The target is a DUF3168 domain-containing protein from an unclassified Mesorhizobium.

Target sequence: MSAALDLQDLILNTLTADAALMTMINGVWDQPPVAATSFADPKAAYISFGPHDYAEDDDEGIVSGIHTFQLDVWSRTVGFPASKQIGDRVKAILHEANLSVSTENALVEIRVPSVRYMRDPDGTTSRGIIKVTALIEEP

Starting nanobody sequence: QVQLQESGGGLVQPGGSLRLSCAASGSTSGIYLEGWYRQPPGKQREWVATINNLGNTDYADSVKGRFAISRDNAKNTVYLQMNDLKPEDTAVYYCNAKTRSSISWGQGTQVTVSS

Structure prediction before any mutation:
């Protein structure tokens, strides 16, 4: 099983299991449908997967790599507090969390080194950019 | 594709109860979140309840304590138990199922609460 796919599945399952997060968002999406991006849902916020990078970090017979990926928070809930509340919760769930993938790969470490918040030029949509790093060893 | 079929709607007196069912078929393994929504006459569709793949539930304030969502994994069916029904609960009820790239909706079932 691909370590990148394992990681994406782990993140999806971990985030969607959190009740506090899920009360604030309409979903976690790889390819968000129009219903999510149009903010027609009463929960006018969502999370999507962004870019994913991989860098080898092999060490003496151990196949490992550092995965760097982005989670995007999108919100039209009024003001910055909503996007910041969502981003804070995501960091609380993931940063230095003791998580395991369900395959033969091993998650050694997961961290949220940065979160950046910004507003669209028209001021109606706020965005959170959450960087996540994960070290995965492969058998 | 996921296909959803609601059932269990009908006419009921205020204070009564109904149980809605939403049977899922097709490619169901990717579903991580299922929910119930309703569209009252002349109004926009609104969220009612959700249940995730671990069984955690959440409810709109207007239905807390009266409605309960549950799932039977063996039957791929989600239920909405509606108790203490009020005229304002009158609506077409839809279920949905979310994967990380799609959302599927049922056709809807009418619930009418009137004396």
């Amino acid at each position: 099983m691909s370590a990148a796919l394992d990681l994406q599945d782990l993140i999806l399952n971990t985030l969607t299991a959190d009740a506090a997060l899920m009360t604030m968002i309409n979903g976690v999406w790889d390819q968000p449908p129009v219903a999510a991006t149009s903010f027609a849902d009463p929960k006018a916020a969502y999370i999507s997967f962004g870019p994913h990078d991989y860098a080898e970090d092999d060490d003496e017979g151990i196949v490992s790599g550092i995965h760097t990926f982005q989670l995007d928070v999108w919100s039209r809930t009024v003001g910055f507090p909503a996007s910041k509340q969502i981003g804070d919760r995501v960091k609380a769930i993931l940063h230095e969390a003791n998580l395991s993938v369900s395959t033969e790969n091993a998650l050694v470490e997961i961290r949220v080194p940065s979160v950046r918040y910004m507003r669209d030029p028209d001021g109606t949509t706020s965005r959170g950019i959450i960087k996540v790093t994960a070290l995965i060893e492969e058998p | 594709q996921v296909q959803l079929q609601e059932s269990g709607g009908g006419l009921v007196q205020p204070g009564g109860s109904l149980r809605l069912s939403c049977a899922a078929s097709g490619s169901t393994s990717g579903i991580y979140l299922e929910g119930w929504y309703r569209q009252p006459p002349g109004k926009q569709r609104e969220w009612v309840a959700t249940i995730n793949n671990l069984g955690n539930t959440d409810y709109a304030d207007s239905v807390k304590g009266r409605f309960a969502i549950s799932r039977d994994n063996a039957k791929n069916t989600v239920y909405l138990q509606m108790n203490d029904l009020k005229p304002e609960d009158t609506a077409v009820y839809y279920c949905n199922a979310k994967t990380r790239s799609s959302i599927s909706w049922g056709q809807g079932t009418q619930v009418t609460v009137s004396s």

All structures and binding effects here were predicted rather than measured, and they may be mistaken.

The first trial put phenylalanine in place of Ile103, in the binder's CDR3 (numbering is sequential along each chain). The edit was expected to hurt relative to the parent, meaning the best design so far. It traded a branched aliphatic side chain for a larger aromatic one, but neither version could be placed reliably on the target, so no contact explained the result.

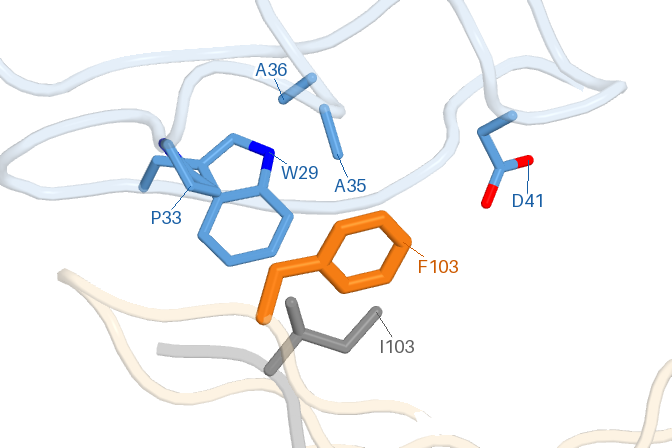
Phenylalanine in place of binder Ile103, with the old side chain gray, the new one orange, and target residues including Trp29 and Pro33 blue. These views use one predicted model apiece and draw its polar contacts as dashes; the text follows the consensus of the predictions, so the two can differ.

Methionine in place of Thr99, also in CDR3, was expected to hurt. A short side chain with a hydroxyl became long, flexible and nonpolar. The binder's position was uncertain before and after, which left the cause open.

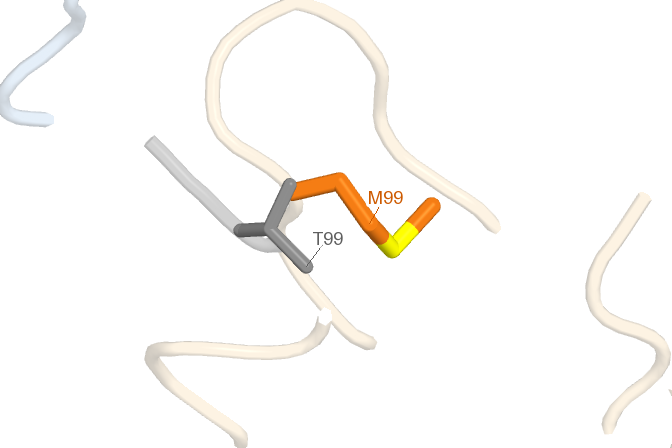
Methionine in place of binder Thr99, with no target residue near enough to draw.

In CDR2, serine in place of Asn53 was expected to hurt binding. The residue became smaller while staying polar, but again there was no trustworthy model of the complex to interpret.

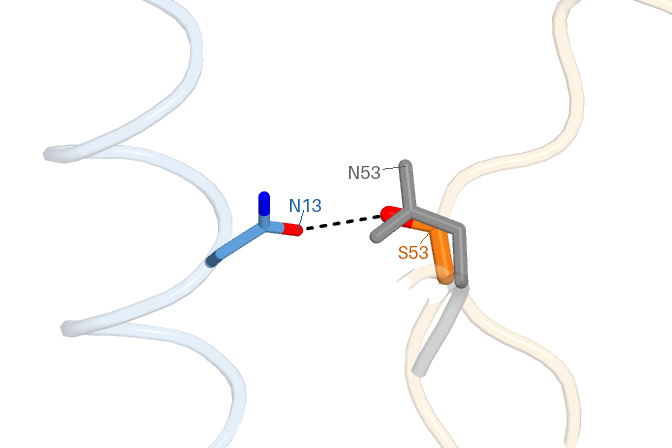
Serine in place of binder Asn53 near target Asn13, with the old binder overlaid on the new pose.

With alanine in place of Ser102, in CDR3, the expected effect was harmful. The edit removed only a hydroxyl, and how the two proteins met remained unresolved. The starting sequence was still the parent.

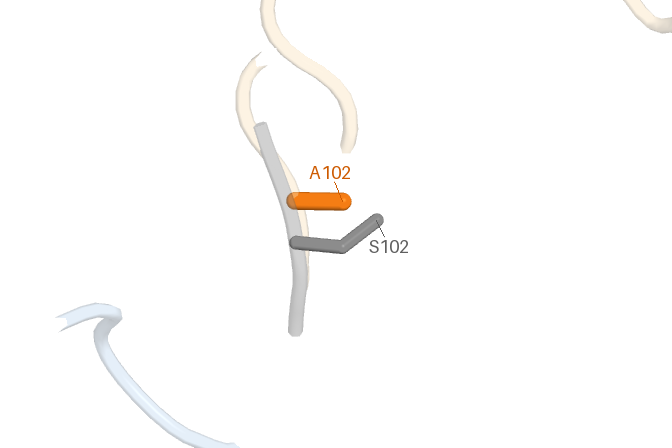
Alanine in place of binder Ser102, with no target residue close enough to show.

Asparagine in place of Asp58, in CDR2, was expected to help greatly, and this design became the parent. The binder now had a credible placement, in which Asn58 hydrogen-bonded to the backbone of target Thr16 and Ala19 and rested against Ala19 and Met22, all helical residues. Aspartate and asparagine have nearly the same shape, but the charged carboxylate only accepts hydrogen bonds, whereas the neutral amide also donates them. A reasonable inference was that this stretch of target backbone suited a short, uncharged side chain able to donate to its carbonyl oxygens.

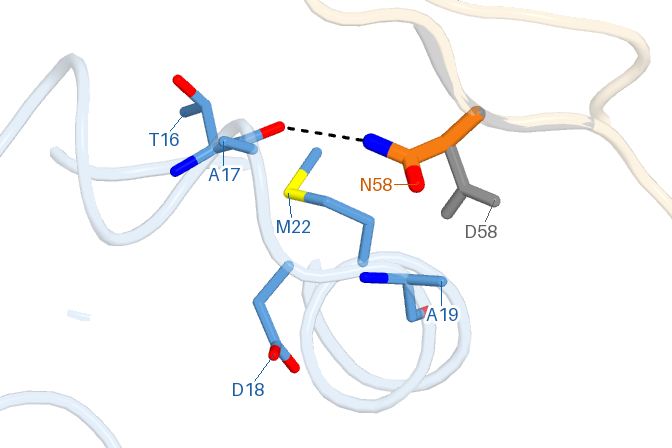
Asparagine in place of binder Asp58 near target Thr16, Ala19 and Met22, with the old binder overlaid on the new pose.

Glutamate in place of Asn58 was expected to hurt badly. The parent's amide had been bonded to the backbone of target Thr16 and Ala19, while the edited binder could no longer be positioned with confidence. Both acidic residues had now behaved alike here, which suggested that negative charge, the lack of a donor, or both were at fault.

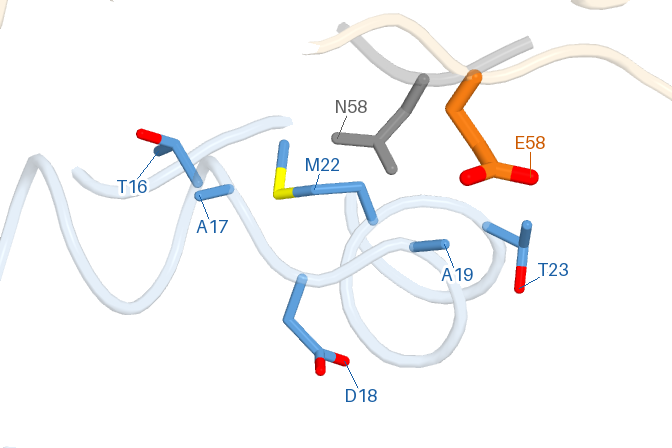
Glutamate in place of binder Asn58, shown with target Thr16, Asp18, Ala19 and Met22.

The next trial placed glutamine in place of Arg100, in CDR3, and was expected to make little difference. The arginine had formed a salt bridge with target Asp9, hydrogen-bonded to Gln8, and lain against Gln8, Leu12 and Asp30. Its backbone had also bonded to the backbone of target Asp30 and Gln31. Glutamine kept those hydrogen bonds and the contact with Leu12 and Asp30, but lost the salt bridge and the packing against Gln8. Elsewhere, binder Arg45 came into contact with target Pro42. The salt bridge thus appeared dispensable, perhaps because pairing charges often barely repays the cost of removing their water. The parent retained arginine.

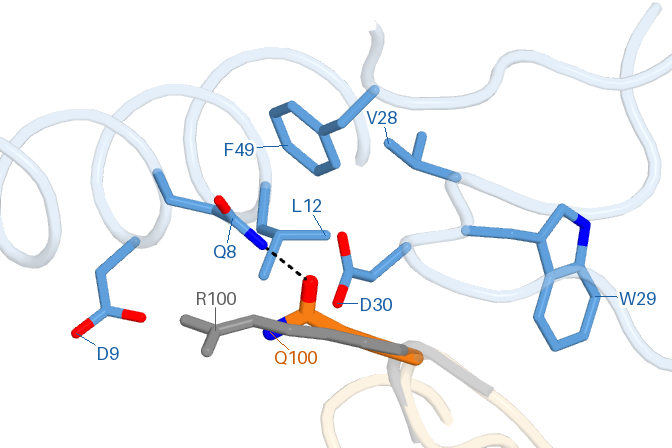
Glutamine in place of binder Arg100, shown with target Gln8, Asp9, Leu12 and Asp30.

Asparagine in place of Arg100 was expected to hurt, and it was set aside. One methylene shorter than glutamine, it preserved the backbone bonds to target Asp30 and Gln31 and still touched Asp30, but lost the arginine's interactions with Gln8, Asp9 and Leu12. Whether those losses caused the decline was not clear from the contacts alone.

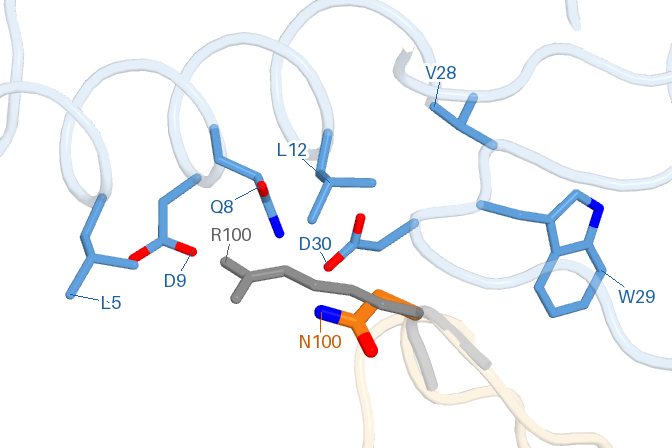
Asparagine in place of binder Arg100, with target Gln8, Asp9, Leu12 and Asp30 among the residues drawn.

Glutamate in place of Ile103, in CDR3, was expected to help, and it joined Asn58 in the new parent. Isoleucine had touched target Trp29 and Pro33, both in a loop, whereas glutamate touched only Trp29. In the binder's framework, Trp47 gained contact with target Met22. Glutamate's methylene groups can lie against an aromatic ring while its carboxylate faces water, which may have suited this site better than a wholly nonpolar side chain. That reading was tentative, since the contacts offered no clear reason for the gain.

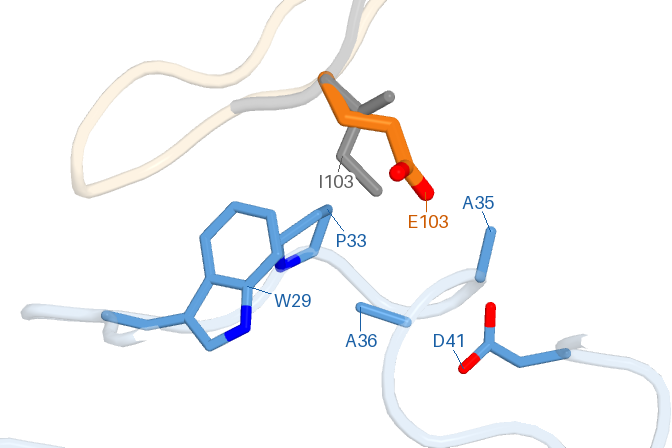
Glutamate in place of binder Ile103, shown with target Trp29, Pro33 and Asp41.

Arginine in place of Asn52, in CDR2, was expected to hurt severely. Asparagine had hydrogen-bonded to target Thr16 and to the backbone of Asn13. Arginine did the same and added packing against Thr16 and Ala17, while binder Asn58 gained a hydrogen bond to target Thr23. However, binder Leu33 lost contact with target Thr16, and binder Trp47 parted from target Met22 and Thr23. The long, charged side chain may have shifted the binder along the helical surface, gaining local contacts at the expense of the wider fit. Asn52 stayed.

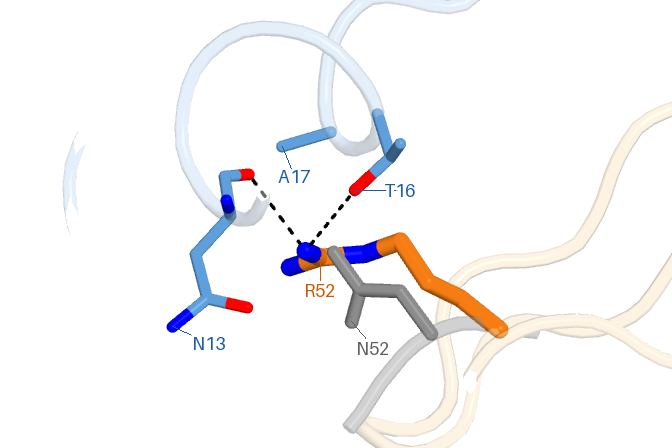
Arginine in place of binder Asn52, beside target Asn13, Thr16 and Ala17.

Valine in place of Asn56, in the same loop, was expected neither to help nor to hurt. Both side chains sat against target Ala17, so this contact seemed to need no amide. The parent was unchanged.

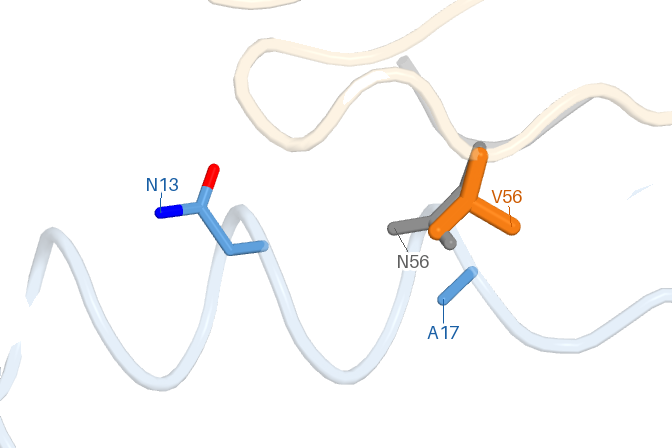
Valine in place of binder Asn56, beside target Asn13 and Ala17.

Serine in place of Arg100 left expected binding about the same and was not adopted. The side-chain interactions with target Gln8, Asp9, Leu12 and Asp30 all disappeared, leaving only the backbone bonds to Asp30 and Gln31. This suggested that the position contributed chiefly through its main chain. Serine gave up more contacts than asparagine had, albeit in a different parent, so shorter reach alone could not account for asparagine's poorer showing.

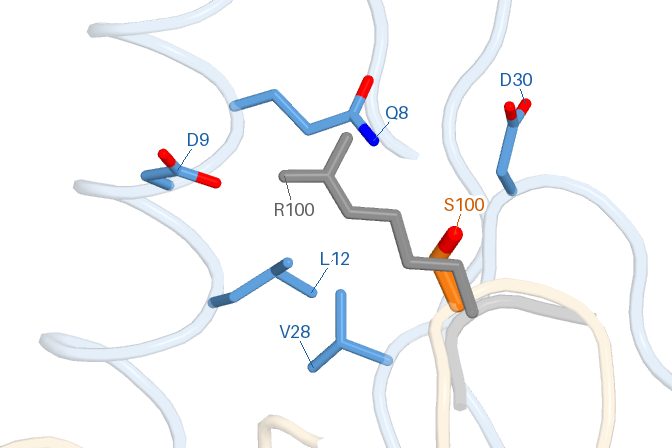
Serine in place of binder Arg100, shown with target Gln8, Asp9, Leu12 and Asp30.

For arginine in place of Ser101, the neighboring CDR3 residue, no real change was expected. Serine had only grazed target Trp29, Gln31 and Pro33. Arginine lay against target Asp30 and formed a salt bridge with it, yet the new charge pair brought no evident benefit, and the parent kept serine.

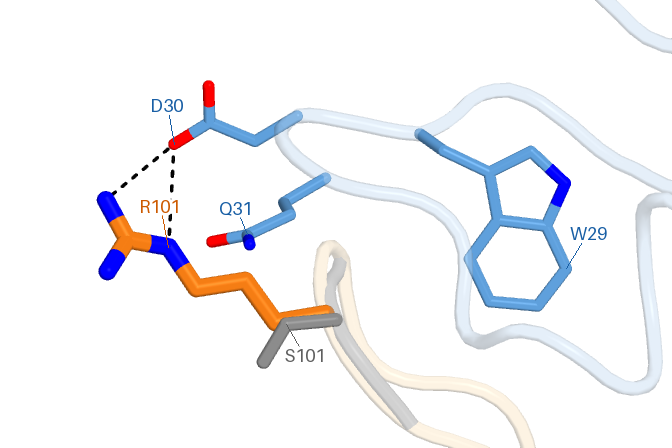
Arginine in place of binder Ser101, beside target Trp29, Asp30 and Gln31.

Serine in place of Thr50, in CDR2, was expected to be neutral and was not carried forward. With or without threonine's methyl group, the residue made only glancing contact with target Met22. Binder Trp47 lost its contact with Met22, as it also had in the preceding trial, so that contact by itself seemed to matter little.

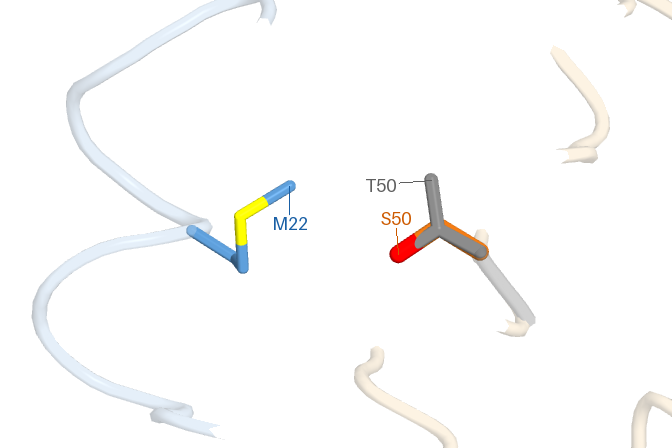
Serine in place of binder Thr50, beside target Met22.

Aspartate in place of Ser101 was expected to have little effect. Where serine had scarcely met the target loop, aspartate leaned on target Gln31 and hydrogen-bonded to its backbone. It also brought a negative charge close to target Asp30. Attraction and repulsion may have cancelled, or the position may simply have been tolerant. Serine remained.

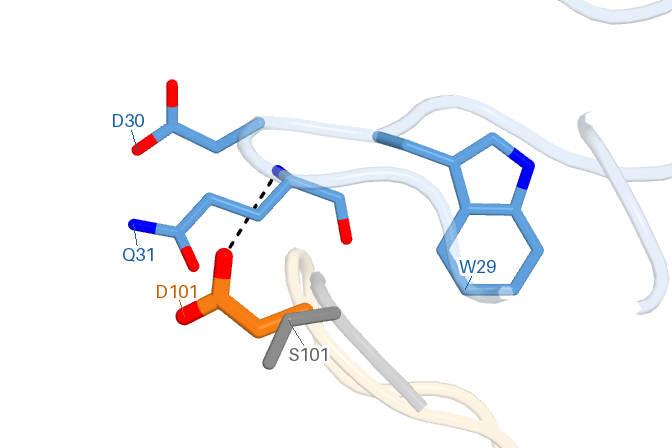
Aspartate in place of binder Ser101, shown with target Trp29, Asp30 and Gln31.

With methionine in place of Ser101, expected binding stayed level with the parent, which was retained. The longer side chain replaced serine's faint contacts with packing against target Asp30 and Gln31. Positive, negative and nonpolar residues had now all added contacts here without changing the outcome, making tolerance the simplest interpretation.

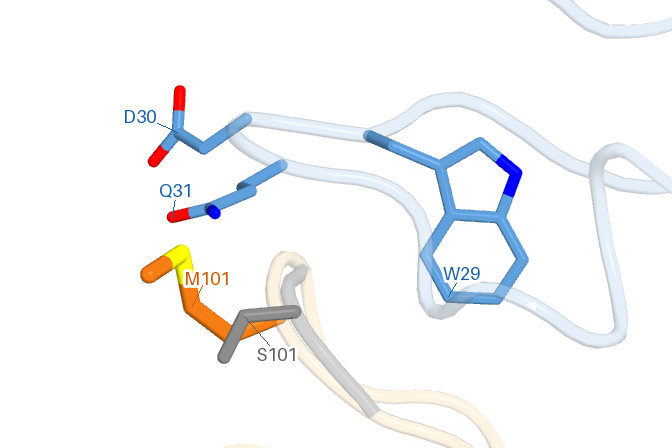
Methionine in place of binder Ser101, near target Trp29, Asp30 and Gln31.

Tyrosine in place of Asn58 was expected to hurt greatly, so asparagine stayed. Tyrosine bonded to the backbone of target Thr16 and Ala17, rather than Thr16 and Ala19, and extended the packing from Ala19 and Met22 to include Ala17 and Asp18. Binder Asn52 exchanged its bonds to the target's Asn13 backbone and Thr16 side chain for bonding to the Thr16 backbone, and binder Trp47 lost target Met22. The bulky ring probably disturbed the hydrogen bonding across CDR2. Being a neutral donor was apparently not enough at this position without a compact shape.

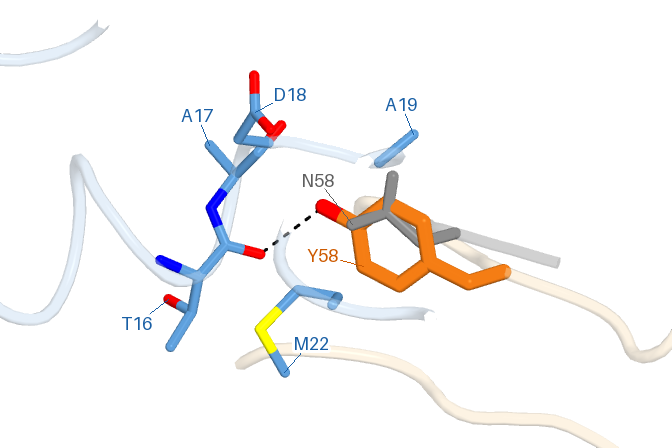
Tyrosine in place of binder Asn58, shown with target Thr16, Ala17, Asp18, Ala19 and Met22.

The best design overall carried asparagine in place of Asp58 and glutamate in place of Ile103. Together these edits were expected to help greatly relative to the start, and the interface was modelled with confidence.

Final sequence: QVQLQESGGGLVQPGGSLRLSCAASGSTSGIYLEGWYRQPPGKQREWVATINNLGNTNYADSVKGRFAISRDNAKNTVYLQMNDLKPEDTAVYYCNAKTRSSESWGQGTQVTVSS

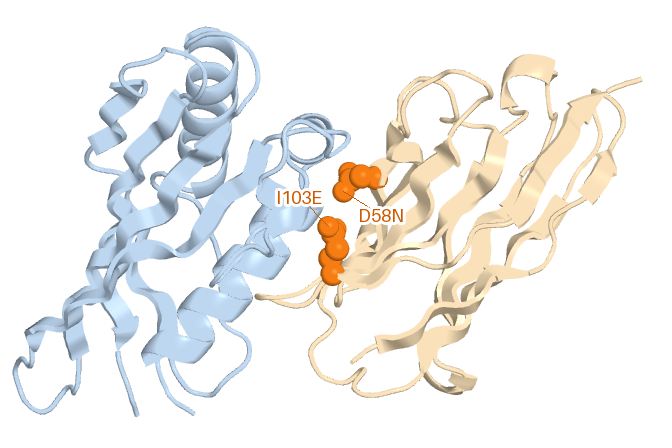
The whole final complex, with the target pale blue, the binder pale orange, and the edited binder side chains Asn58 and Glu103 as orange spheres.

The predictions favored a binder that met the target's helical surface, from Asn13 to Met22, with compact, neutral amides in CDR2. Binder Asn58 was the clearest case, bonding to the backbone of target Thr16 and Ala19, and binder Asn52 complemented it at target Asn13 and Thr16. Around them, binder Tyr32, Leu33, Trp47, Leu54 and Asn56 covered the helices, while framework Tyr37 and Arg45 touched target Pro42. Of these surrounding positions only 56 was varied, and it accepted valine.

Along the target loop from Trp29 to Gln31, the predictions favored glutamate at binder position 103, which lay against Trp29 along with binder Lys98. Position 100 paired with the loop's backbone, and arginine, glutamine or serine served there about equally. Position 101 tolerated every side chain tried, and position 50 accepted serine.

The choices most strongly disfavored were an acidic residue or tyrosine at binder position 58 and arginine at 52. Asparagine at 100 was also disfavored, as were phenylalanine at 103, methionine at 99, serine at 53 and alanine at 102, although those four were judged without a reliable structure. Overall, the predictions favored preserving the close fit of the CDR2 asparagines over adding bulk or salt bridges for the sake of more contacts.